The target is a CopZ family metallochaperone from Lamprocystis.

Target sequence: MSIELKVTGMTCQHCARAVSRALASVPGVEGAAVKLETGMALIEGQVPAEPLIRAVVDAGYQAELFVPD

Starting antibody Fv, with heavy and light chains each numbered sequentially: VH: QVQLVQSGAEVKKPGASVKVSCKASGYTFSEYGISWVRQAPGQGIEWMGWIISEEGETNYAQKVQGRVTMTTDRSTSTAYMDLRSLRSDDTAVYYCARNLFFYFDNDDITATIDVWGQGTTVTVSS VL: DVVMTQSPLSLPVTLGQPASISCRSSQSLVLGETLTFLNWFQQRPGQSPRRLIYKMSYRSSGVPDRFSGSGSGTDFTLKISRVEAEDVGFYYCMQNVQGELTFGGGTKVEIK

Co-folded model of the target and the binder:
Amino acid sequence: MSIELKVTGMTCQHCARAVSRALASVPGVEGAAVKLETGMALIEGQVPAEPLIRAVVDAGYQAELFVPD
Amino acid sequence: QVQLVQSGAEVKKPGASVKVSCKASGYTFSEYGISWVRQAPGQGIEWMGWIISEEGETNYAQKVQGRVTMTTDRSTSTAYMDLRSLRSDDTAVYYCARNLFFYFDNDDITATIDVWGQGTTVTVSS
Amino acid sequence: DVVMTQSPLSLPVTLGQPASISCRSSQSLVLGETLTFLNWFQQRPGQSPRRLIYKMSYRSSGVPDRFSGSGSGTDFTLKISRVEAEDVGFYYCMQNVQGELTFGGGTKVEIK
Repeated sequence: MSIELKVTGMTCQHCARAVSRALASVPGVEGAAVKLETGMALIEGQVPAEPLIRAVVDAGYQAELFVPD
Repeated sequence: QVQLVQSGAEVKKPGASVKVSCKASGYTFSEYGISWVRQAPGQGIEWMGWIISEEGETNYAQKVQGRVTMTTDRSTSTAYMDLRSLRSDDTAVYYCARNLFFYFDNDDITATIDVWGQGTTVTVSS
Repeated sequence: DVVMTQSPLSLPVTLGQPASISCRSSQSLVLGETLTFLNWFQQRPGQSPRRLIYKMSYRSSGVPDRFSGSGSGTDFTLKISRVEAEDVGFYYCMQNVQGELTFGGGTKVEIK
């Protein structure tokens, strides 16, 4: 299953890579895509949103669950 | 459930082309990629390339660069692999597999391949 | 070019006993500090491959817990704690950290 997060606080490619690595390290994450321009992260895997958000926060950024229209 | 269903077996002569289809179901086709791999009789697995389903962007293995074209049809959730100028050493079972990416802003990196099609046997003989 | 070397090429096993398959890479597969994109696939006779393990040590959904993956930056192991008849087939490791995807040469597991 996939989850989308809105990530704020990313200002450069280094930030986007850091967030992507933080998300990829969460147990159960099979893939993660982070777009600096939109602030969107797409996570594939059977993983609750809470540990994903925590991983982003621990990396020094902000995240919230995004629910598509 | 995620499924990839491939077209049937092909017998071809050297110099011909083959086009293998891979119809996806059970997921949003445009959000993922498709990798193509092959397995010659009694041999290991060789990656041929991937395509991003939404954008049609491709990355081909060096060994088949110039002879392979990968495409998608988003309206039918189907990926295609067209291999030209066939040789006897192209005899193999060809598989499609769902490609999960690991993205940075400018880079698409394969994170894994998870679900495989049933395989399509291509025999190239004179 | 990353070369993936598997050993043994053939592994005869006894039902109910453990089995271990080794995979070595010519380059480190670690991204950052701890993230390792190393996969294991099982191909039963006459079937397509299926993924067993991703990120070196995580089991795919539906994979029995008798399968486990472990390793370091260049040395990786797939273990089957108690081999069952359905475990016969070929096993492949795959890396995807550098350039093209590359697979190990495979290990044939068969019952003695």

All structures and binding outcomes here are computed predictions, not laboratory measurements.

After light L31H, is the binder predicted to attach to the target better than before?

Result: Yes, far better, and this mutant becomes the running best. In CDR-L1, the old leucine only grazes target Arg21, and the histidine grazes both Arg17 and Arg21. More changes in CDR-H3: heavy Phe102 trades target Ala32 for Glu30, heavy Tyr103 gains a backbone hydrogen bond to target Ser20, and heavy Phe104 meets target Ala24. The benefit may come from this reseating, since the histidine's own contacts explain little.

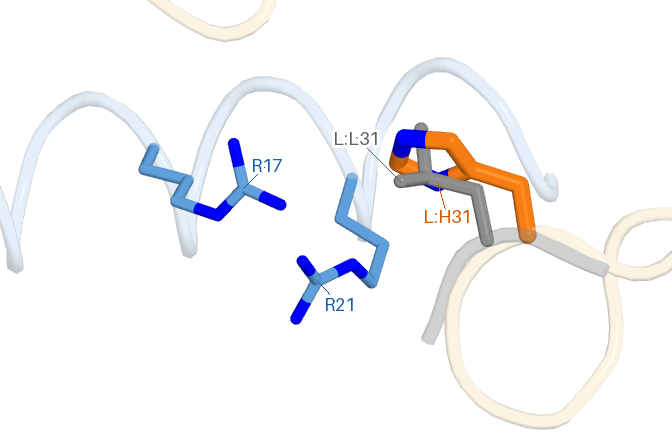
Light L31H near target Arg17 and Arg21, with the old side chain gray, the new one orange and target residues blue. The close-ups each come from a single predicted structure, whose polar contacts are dashed; some don't hold up in repeat predictions, and the text doesn't count them.

Is heavy Y103D + D105Y a stronger or weaker predicted binder than the running best?

Result: Stronger, and both substitutions are kept. Heavy Asp103 preserves the tyrosine's backbone hydrogen bonds to target Ser20 and Ala32 and its contact with Ala33, so these need no ring. Heavy position 105 gives up a salt bridge with target Arg17, while its new tyrosine lies against Gln13, Ala16 and Val34 and hydrogen-bonds to the backbone of Val34 and Leu36. That broader footprint may help, though neither substitution is tested alone.

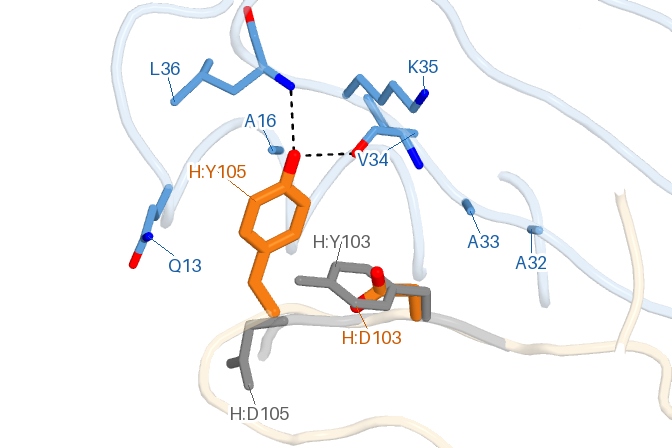
Heavy Y103D + D105Y with target Gln13, Ala16 and Ala32 through Leu36.

Would heavy E31D + light L35M + light Y58N make predicted binding worse or better?

Result: Far worse. Neither acid at heavy position 31 holds a steady contact, and light Met35 meets target Ala24 and Ser25 as leucine does. Light Tyr58 rests against target Pro27, whereas asparagine only brushes Pro27 and Gly28. Aromatic rings pair well with proline, making this loss a plausible but unisolated cause.

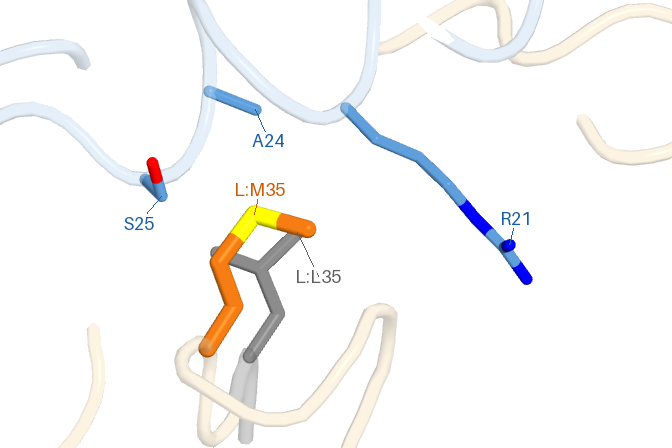
Light L35M beside target Arg21, Ala24 and Ser25.

After heavy F101N + F102Y, is the binder expected to attach better?

Result: No, far less well. In the running best, heavy Phe101 forms a backbone hydrogen bond with target Ala32, and heavy Phe102 nestles against target Ala24, Val29, Glu30 and Gly31. The mutant cannot be placed reliably, so its contacts are unknown. Added polarity at either position may unsettle this part of CDR-H3.

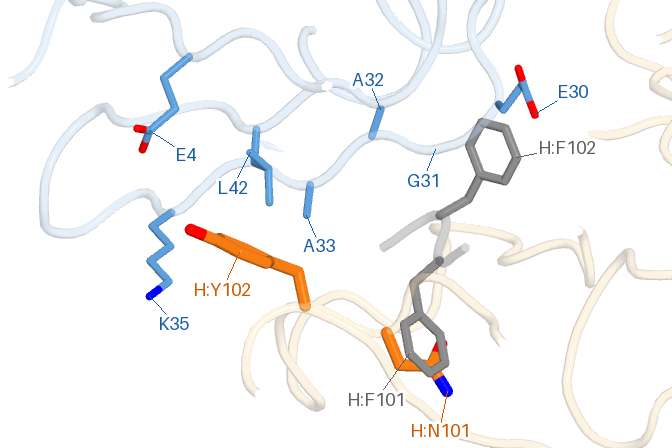
Heavy F101N + F102Y laid onto the earlier pose, near target Glu30 through Ala33.

Is heavy E31D + L100I + D114N modelled as stronger or weaker than the running best?

Result: Neither, about on par, and it is not kept. Heavy Asp31 reaches target Leu42, and heavy Ile100 retains leucine's contacts with target Glu30 and Glu44 while adding Gly31. Heavy Asn114 removes a negative charge close to target Glu30. These changes look helpful, yet together they bring no clear gain.

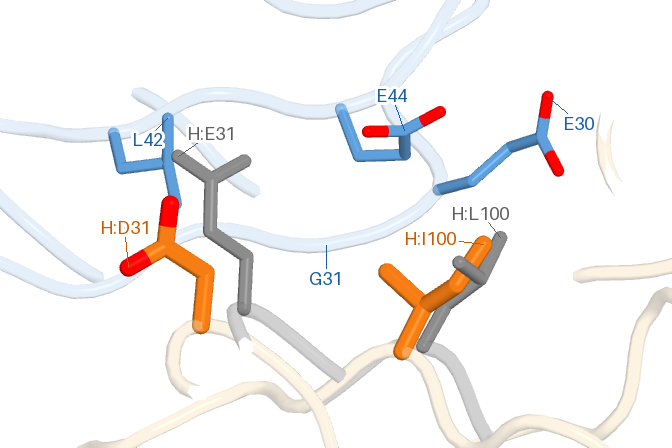
Heavy E31D + L100I with target Glu30, Gly31, Leu42 and Glu44.

Would light H31Y make computed binding worse or better?

Result: Worse, so histidine stays. Tyrosine leans on target Arg21, which histidine scarcely reaches. A ring against arginine is often favorable, so the contacts do not explain the decline.

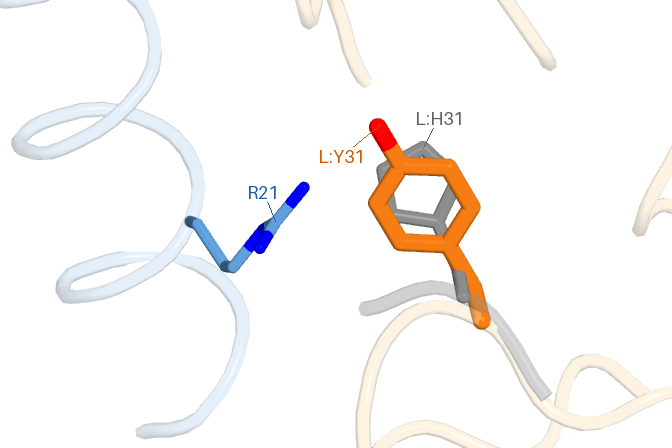
Light H31Y beside target Arg21.

After heavy F102L + D103K + Y105D, does the modelled binder attach better?

Result: No, less well. Heavy Leu102 keeps most of phenylalanine's neighbors but exchanges target Val29 for Ala32. Heavy Lys103 retains the same contacts despite the reversed charge. Heavy Asp105 recovers the salt bridge with target Arg17 but loses the tyrosine's packing and hydrogen bonds. Either lost ring could contribute.

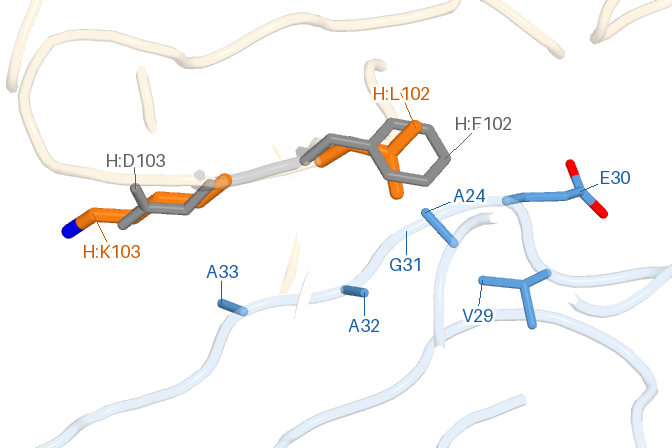
Heavy F102L + D103K with target Ala24 and Val29 through Ala33.

Is heavy L100I + light L35M predicted to be stronger or weaker than the running best?

Result: Neither, and the running best stands. Heavy Ile100 still touches target Glu30 and Glu44, and light Met35 still touches target Ala24 and Ser25. Both sites seem to tolerate similar hydrophobic side chains, which makes light L35M a less likely cause of the earlier large drop.

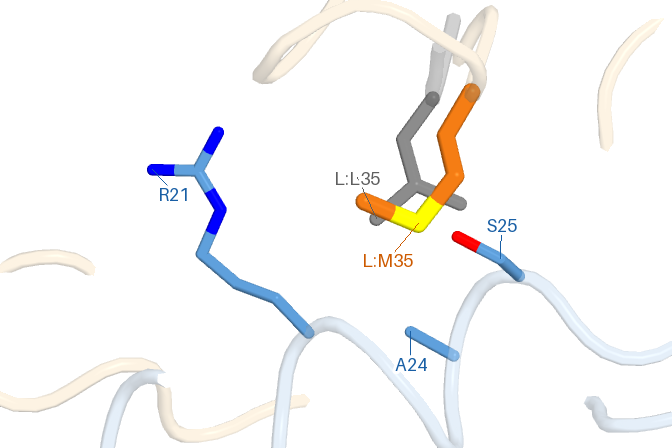
Light L35M with target Arg21, Ala24 and Ser25.

Would heavy E31D + light H31Y + light Y54F make expected binding worse or better?

Result: Neither better nor worse, and nothing is carried forward. Heavy Asp31 picks up target Leu42, while light Tyr31 contacts target Arg21 and hydrogen-bonds to Arg17. In the framework, light Phe54 keeps tyrosine's contact with target Glu30 and adds Gly28. Since light H31Y alone is unfavorable, its companions may offset it.

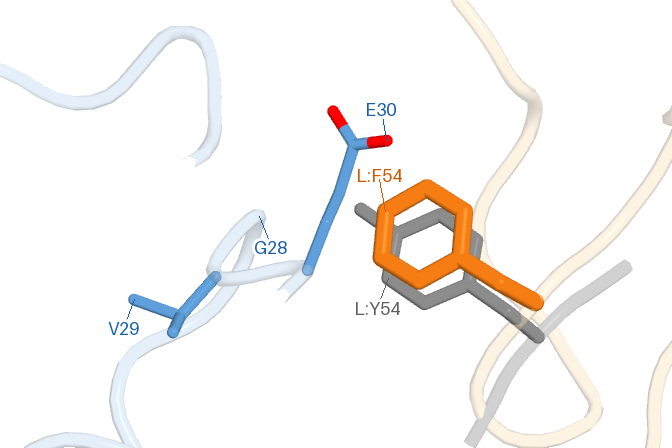
Light Y54F beside target Gly28, Val29 and Glu30.

After light H31K + Y58N, is the binder predicted to attach better?

Result: No, far less well, and no trustworthy bound arrangement emerges. Light Lys31 would bring a positive charge near target Arg21, and light Asn58 would remove the ring from target Pro27. Either could hurt. Light Y58N is shared with an earlier large loss, which adds suspicion without proving it responsible.

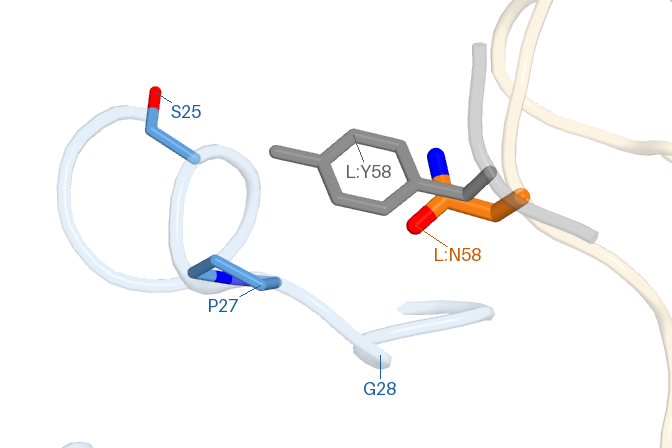
Light Y58N with target Ser25, Pro27 and Gly28.

Is light H31Y + G32D + Y54F a stronger or weaker computed binder than the running best?

Result: Stronger, and all three substitutions are kept. Where light Gly32 hardly reaches target Arg21, aspartate lies against it and forms a salt bridge. Light Tyr31 also contacts that arginine, and light Phe54 covers target Gly28 and Glu30. Elsewhere, light Ser61 gains a hydrogen bond to target Gln46, and heavy Glu31 comes near the like-charged target Glu4. The salt bridge is the likeliest benefit, since light H31Y + Y54F gives no gain when accompanied by heavy E31D instead.

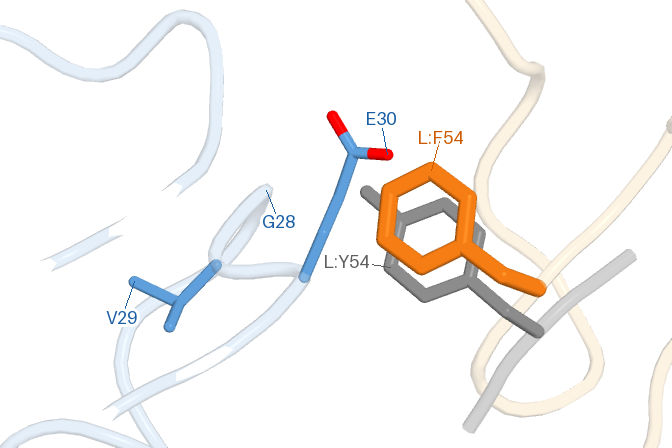
Light Y54F with target Gly28 through Glu30.

Would heavy R98Q + Y105F make modelled binding worse or better?

Result: Far worse. Heavy Gln98 loses arginine's faint contact with target Glu44. Heavy Phe105 has no lasting contact, forfeiting tyrosine's fit against target Gln13, Ala16, Arg17 and Val34 and its hydrogen bonds to the Val34 and Leu36 backbone. A ring without its hydroxyl may be poorly anchored here, or heavy Arg98 may support the shape of CDR-H3 from its base.

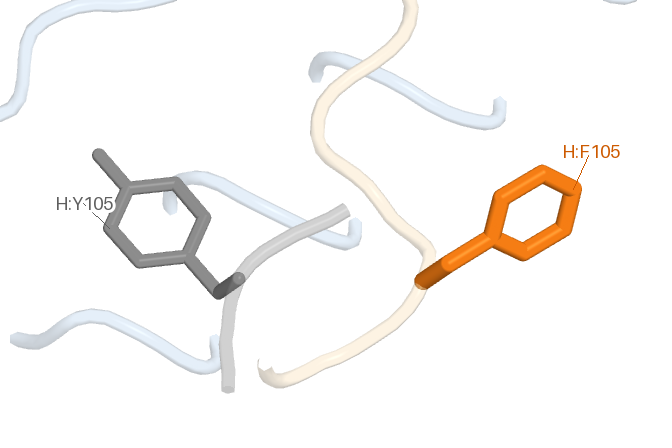
Heavy Y105F, with the old binder laid onto the new pose and no target residue close enough to draw.

After heavy E31D alone, is the binder expected to attach better?

Result: No, about as before, so glutamate stays. The shorter acid in CDR-H1 keeps the contact with target Leu42 and no longer sits close to Glu4. Merely withdrawing the negative charge by this distance appears to achieve little.

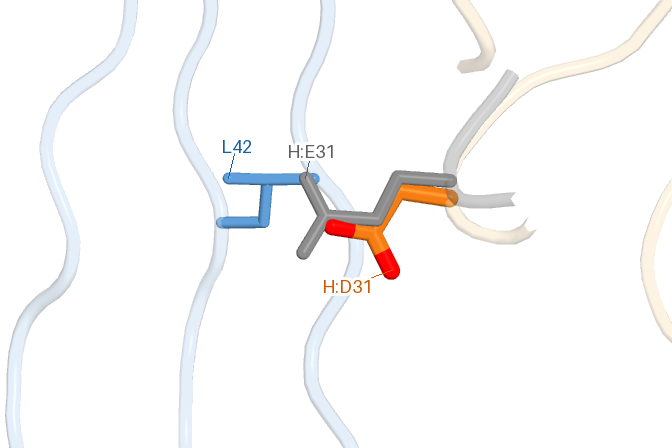
Heavy E31D beside target Leu42.

Is heavy E31R + heavy Y105G + light L35I predicted to be stronger or weaker than the running best?

Result: Stronger, and this mutant becomes the running best. Heavy Arg31 leaves target Leu42 and turns the repulsion with Glu4 into a salt bridge. Heavy Gly105 sheds the tyrosine's side-chain contacts but makes a backbone hydrogen bond to target Arg17, so the ring is dispensable in this combination. Light Ile35 keeps target Ala24 and Ser25. The gain belongs to the set as a whole.

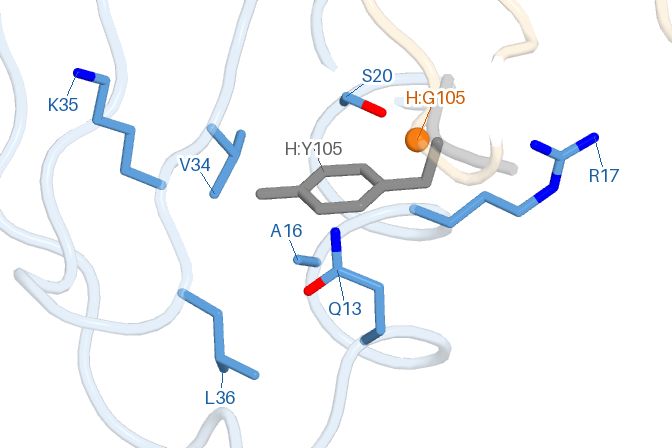
Heavy Y105G with target Gln13, Ala16, Arg17, Ser20 and Val34 through Leu36.

Would heavy F102W + light Y58E make predicted binding worse or better?

Result: Worse. Heavy Trp102 keeps phenylalanine's contacts and adds a hydrogen bond to the backbone of target Glu30. Light Glu58 still meets target Pro27 and adds one to the Gly28 backbone. The new bonds may not repay the cost of fitting a larger ring or of replacing an aromatic face with a charge.

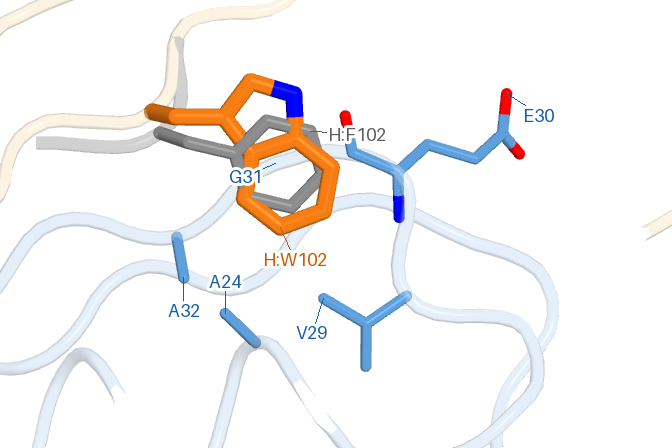
Heavy F102W with target Ala24 and Val29 through Ala32.

After heavy R31D, does the modelled binder attach better?

Result: No, less well. The salt bridge with target Glu4 disappears, and aspartate only skims Leu42. This single substitution suggests that the positive charge is useful, consistent with the two acids performing alike here.

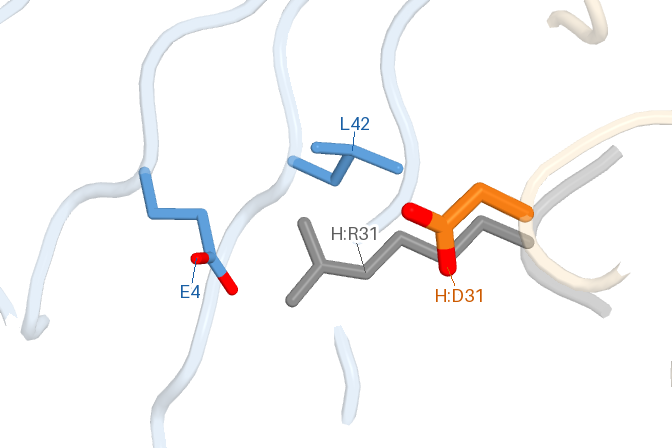
Heavy R31D near target Glu4 and Leu42.

Is light Y31S expected to be stronger or weaker than the running best?

Result: Weaker. Tyrosine hydrogen-bonds to target Arg17, whereas serine bonds to Arg21, which light Asp32 already engages. Tyrosine's longer reach may matter in this setting, although its earlier loss to histidine shows that the preference is not general.

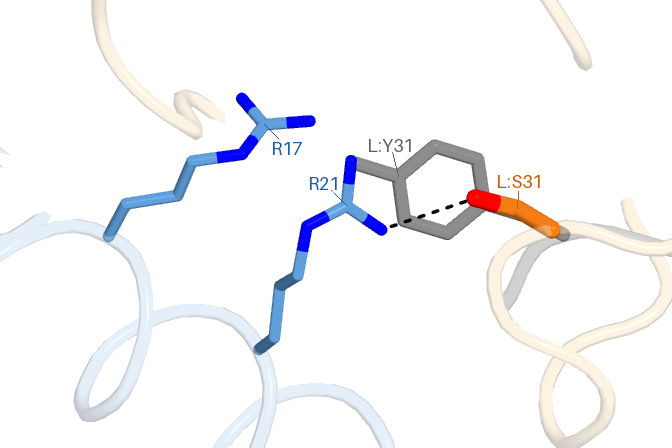
Light Y31S with target Arg17 and Arg21.

Would light D32R + F54K + K55T make computed binding worse or better?

Result: Far worse, and the mutant's placement is too uncertain to read contacts from. Light Arg32 would face target Arg21 with a like charge, and light Lys54 would remove the ring beside target Gly28 and Glu30. Light Thr55 is probably too short to replace lysine's hydrogen bonds to the backbone of target Ala24, Val26 and Val29. Their separate costs are unknown.

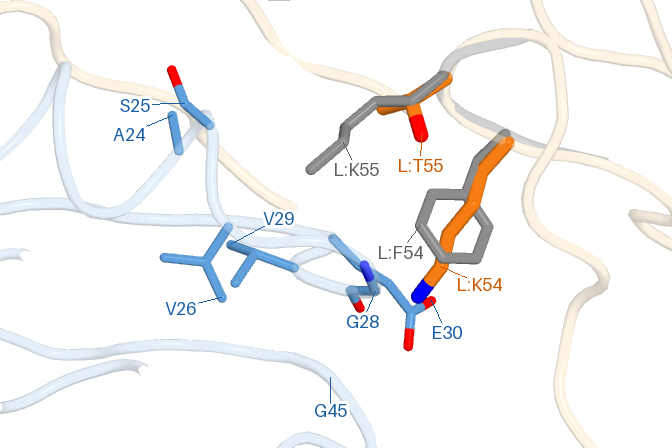
Light F54K + K55T laid onto the earlier pose, near target Ala24, Val26, Gly28, Val29 and Glu30.

The overall best design carries heavy E31R + Y103D + D105G and light L31Y + G32D + L35I + Y54F. It is predicted to bind far better than the start, with a confidently modelled interface.

Final sequence: VH: QVQLVQSGAEVKKPGASVKVSCKASGYTFSRYGISWVRQAPGQGIEWMGWIISEEGETNYAQKVQGRVTMTTDRSTSTAYMDLRSLRSDDTAVYYCARNLFFDFGNDDITATIDVWGQGTTVTVSS VL: DVVMTQSPLSLPVTLGQPASISCRSSQSLVYDETITFLNWFQQRPGQSPRRLIFKMSYRSSGVPDRFSGSGSGTDFTLKISRVEAEDVGFYYCMQNVQGELTFGGGTKVEIK

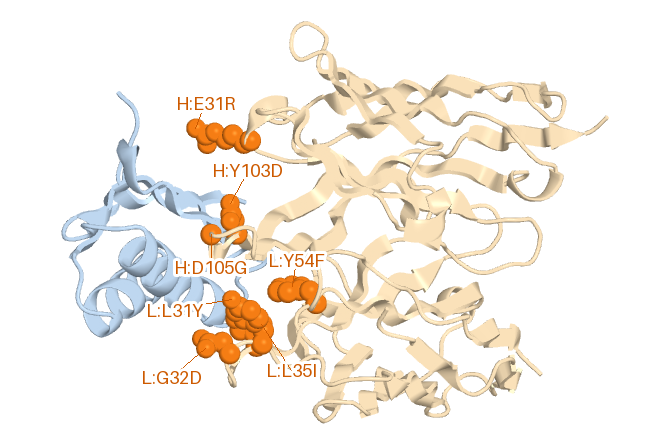
The final complex, with the target pale blue, the binder pale orange and side chains that differ from the start as orange spheres.

The predictions favor a binder that combines a hydrophobic center with hydrogen bonds to the target's backbone. Heavy positions 101 and 103 pair through their main chain with target Ala32, and position 103 keeps that bond with varied side chains. Heavy Phe102, heavy Phe104 and an aliphatic residue at light 35 surround target Ala24. Light Lys55 bonds to the nearby target backbone, while rings at light 54 and 58 cover target Gly28 and Pro27.

Around this center, the predictions favor complementary charges: heavy Arg31 for target Glu4, light Asp32 for target Arg21, heavy Asp108 for target Arg17 and light Arg51 for target Glu30, the last two untested by substitution. Light Tyr31 and heavy Tyr32 add hydrogen bonds to target Arg17 and Glu44, respectively.

Single substitutions argue against aspartate at heavy 31 and serine at light 31. Combined mutants warn, less specifically, against positive charges facing target Arg21, replacing heavy Phe101 or Phe102, pairing heavy R98Q with Y105F, and giving up light Lys55 or Tyr58.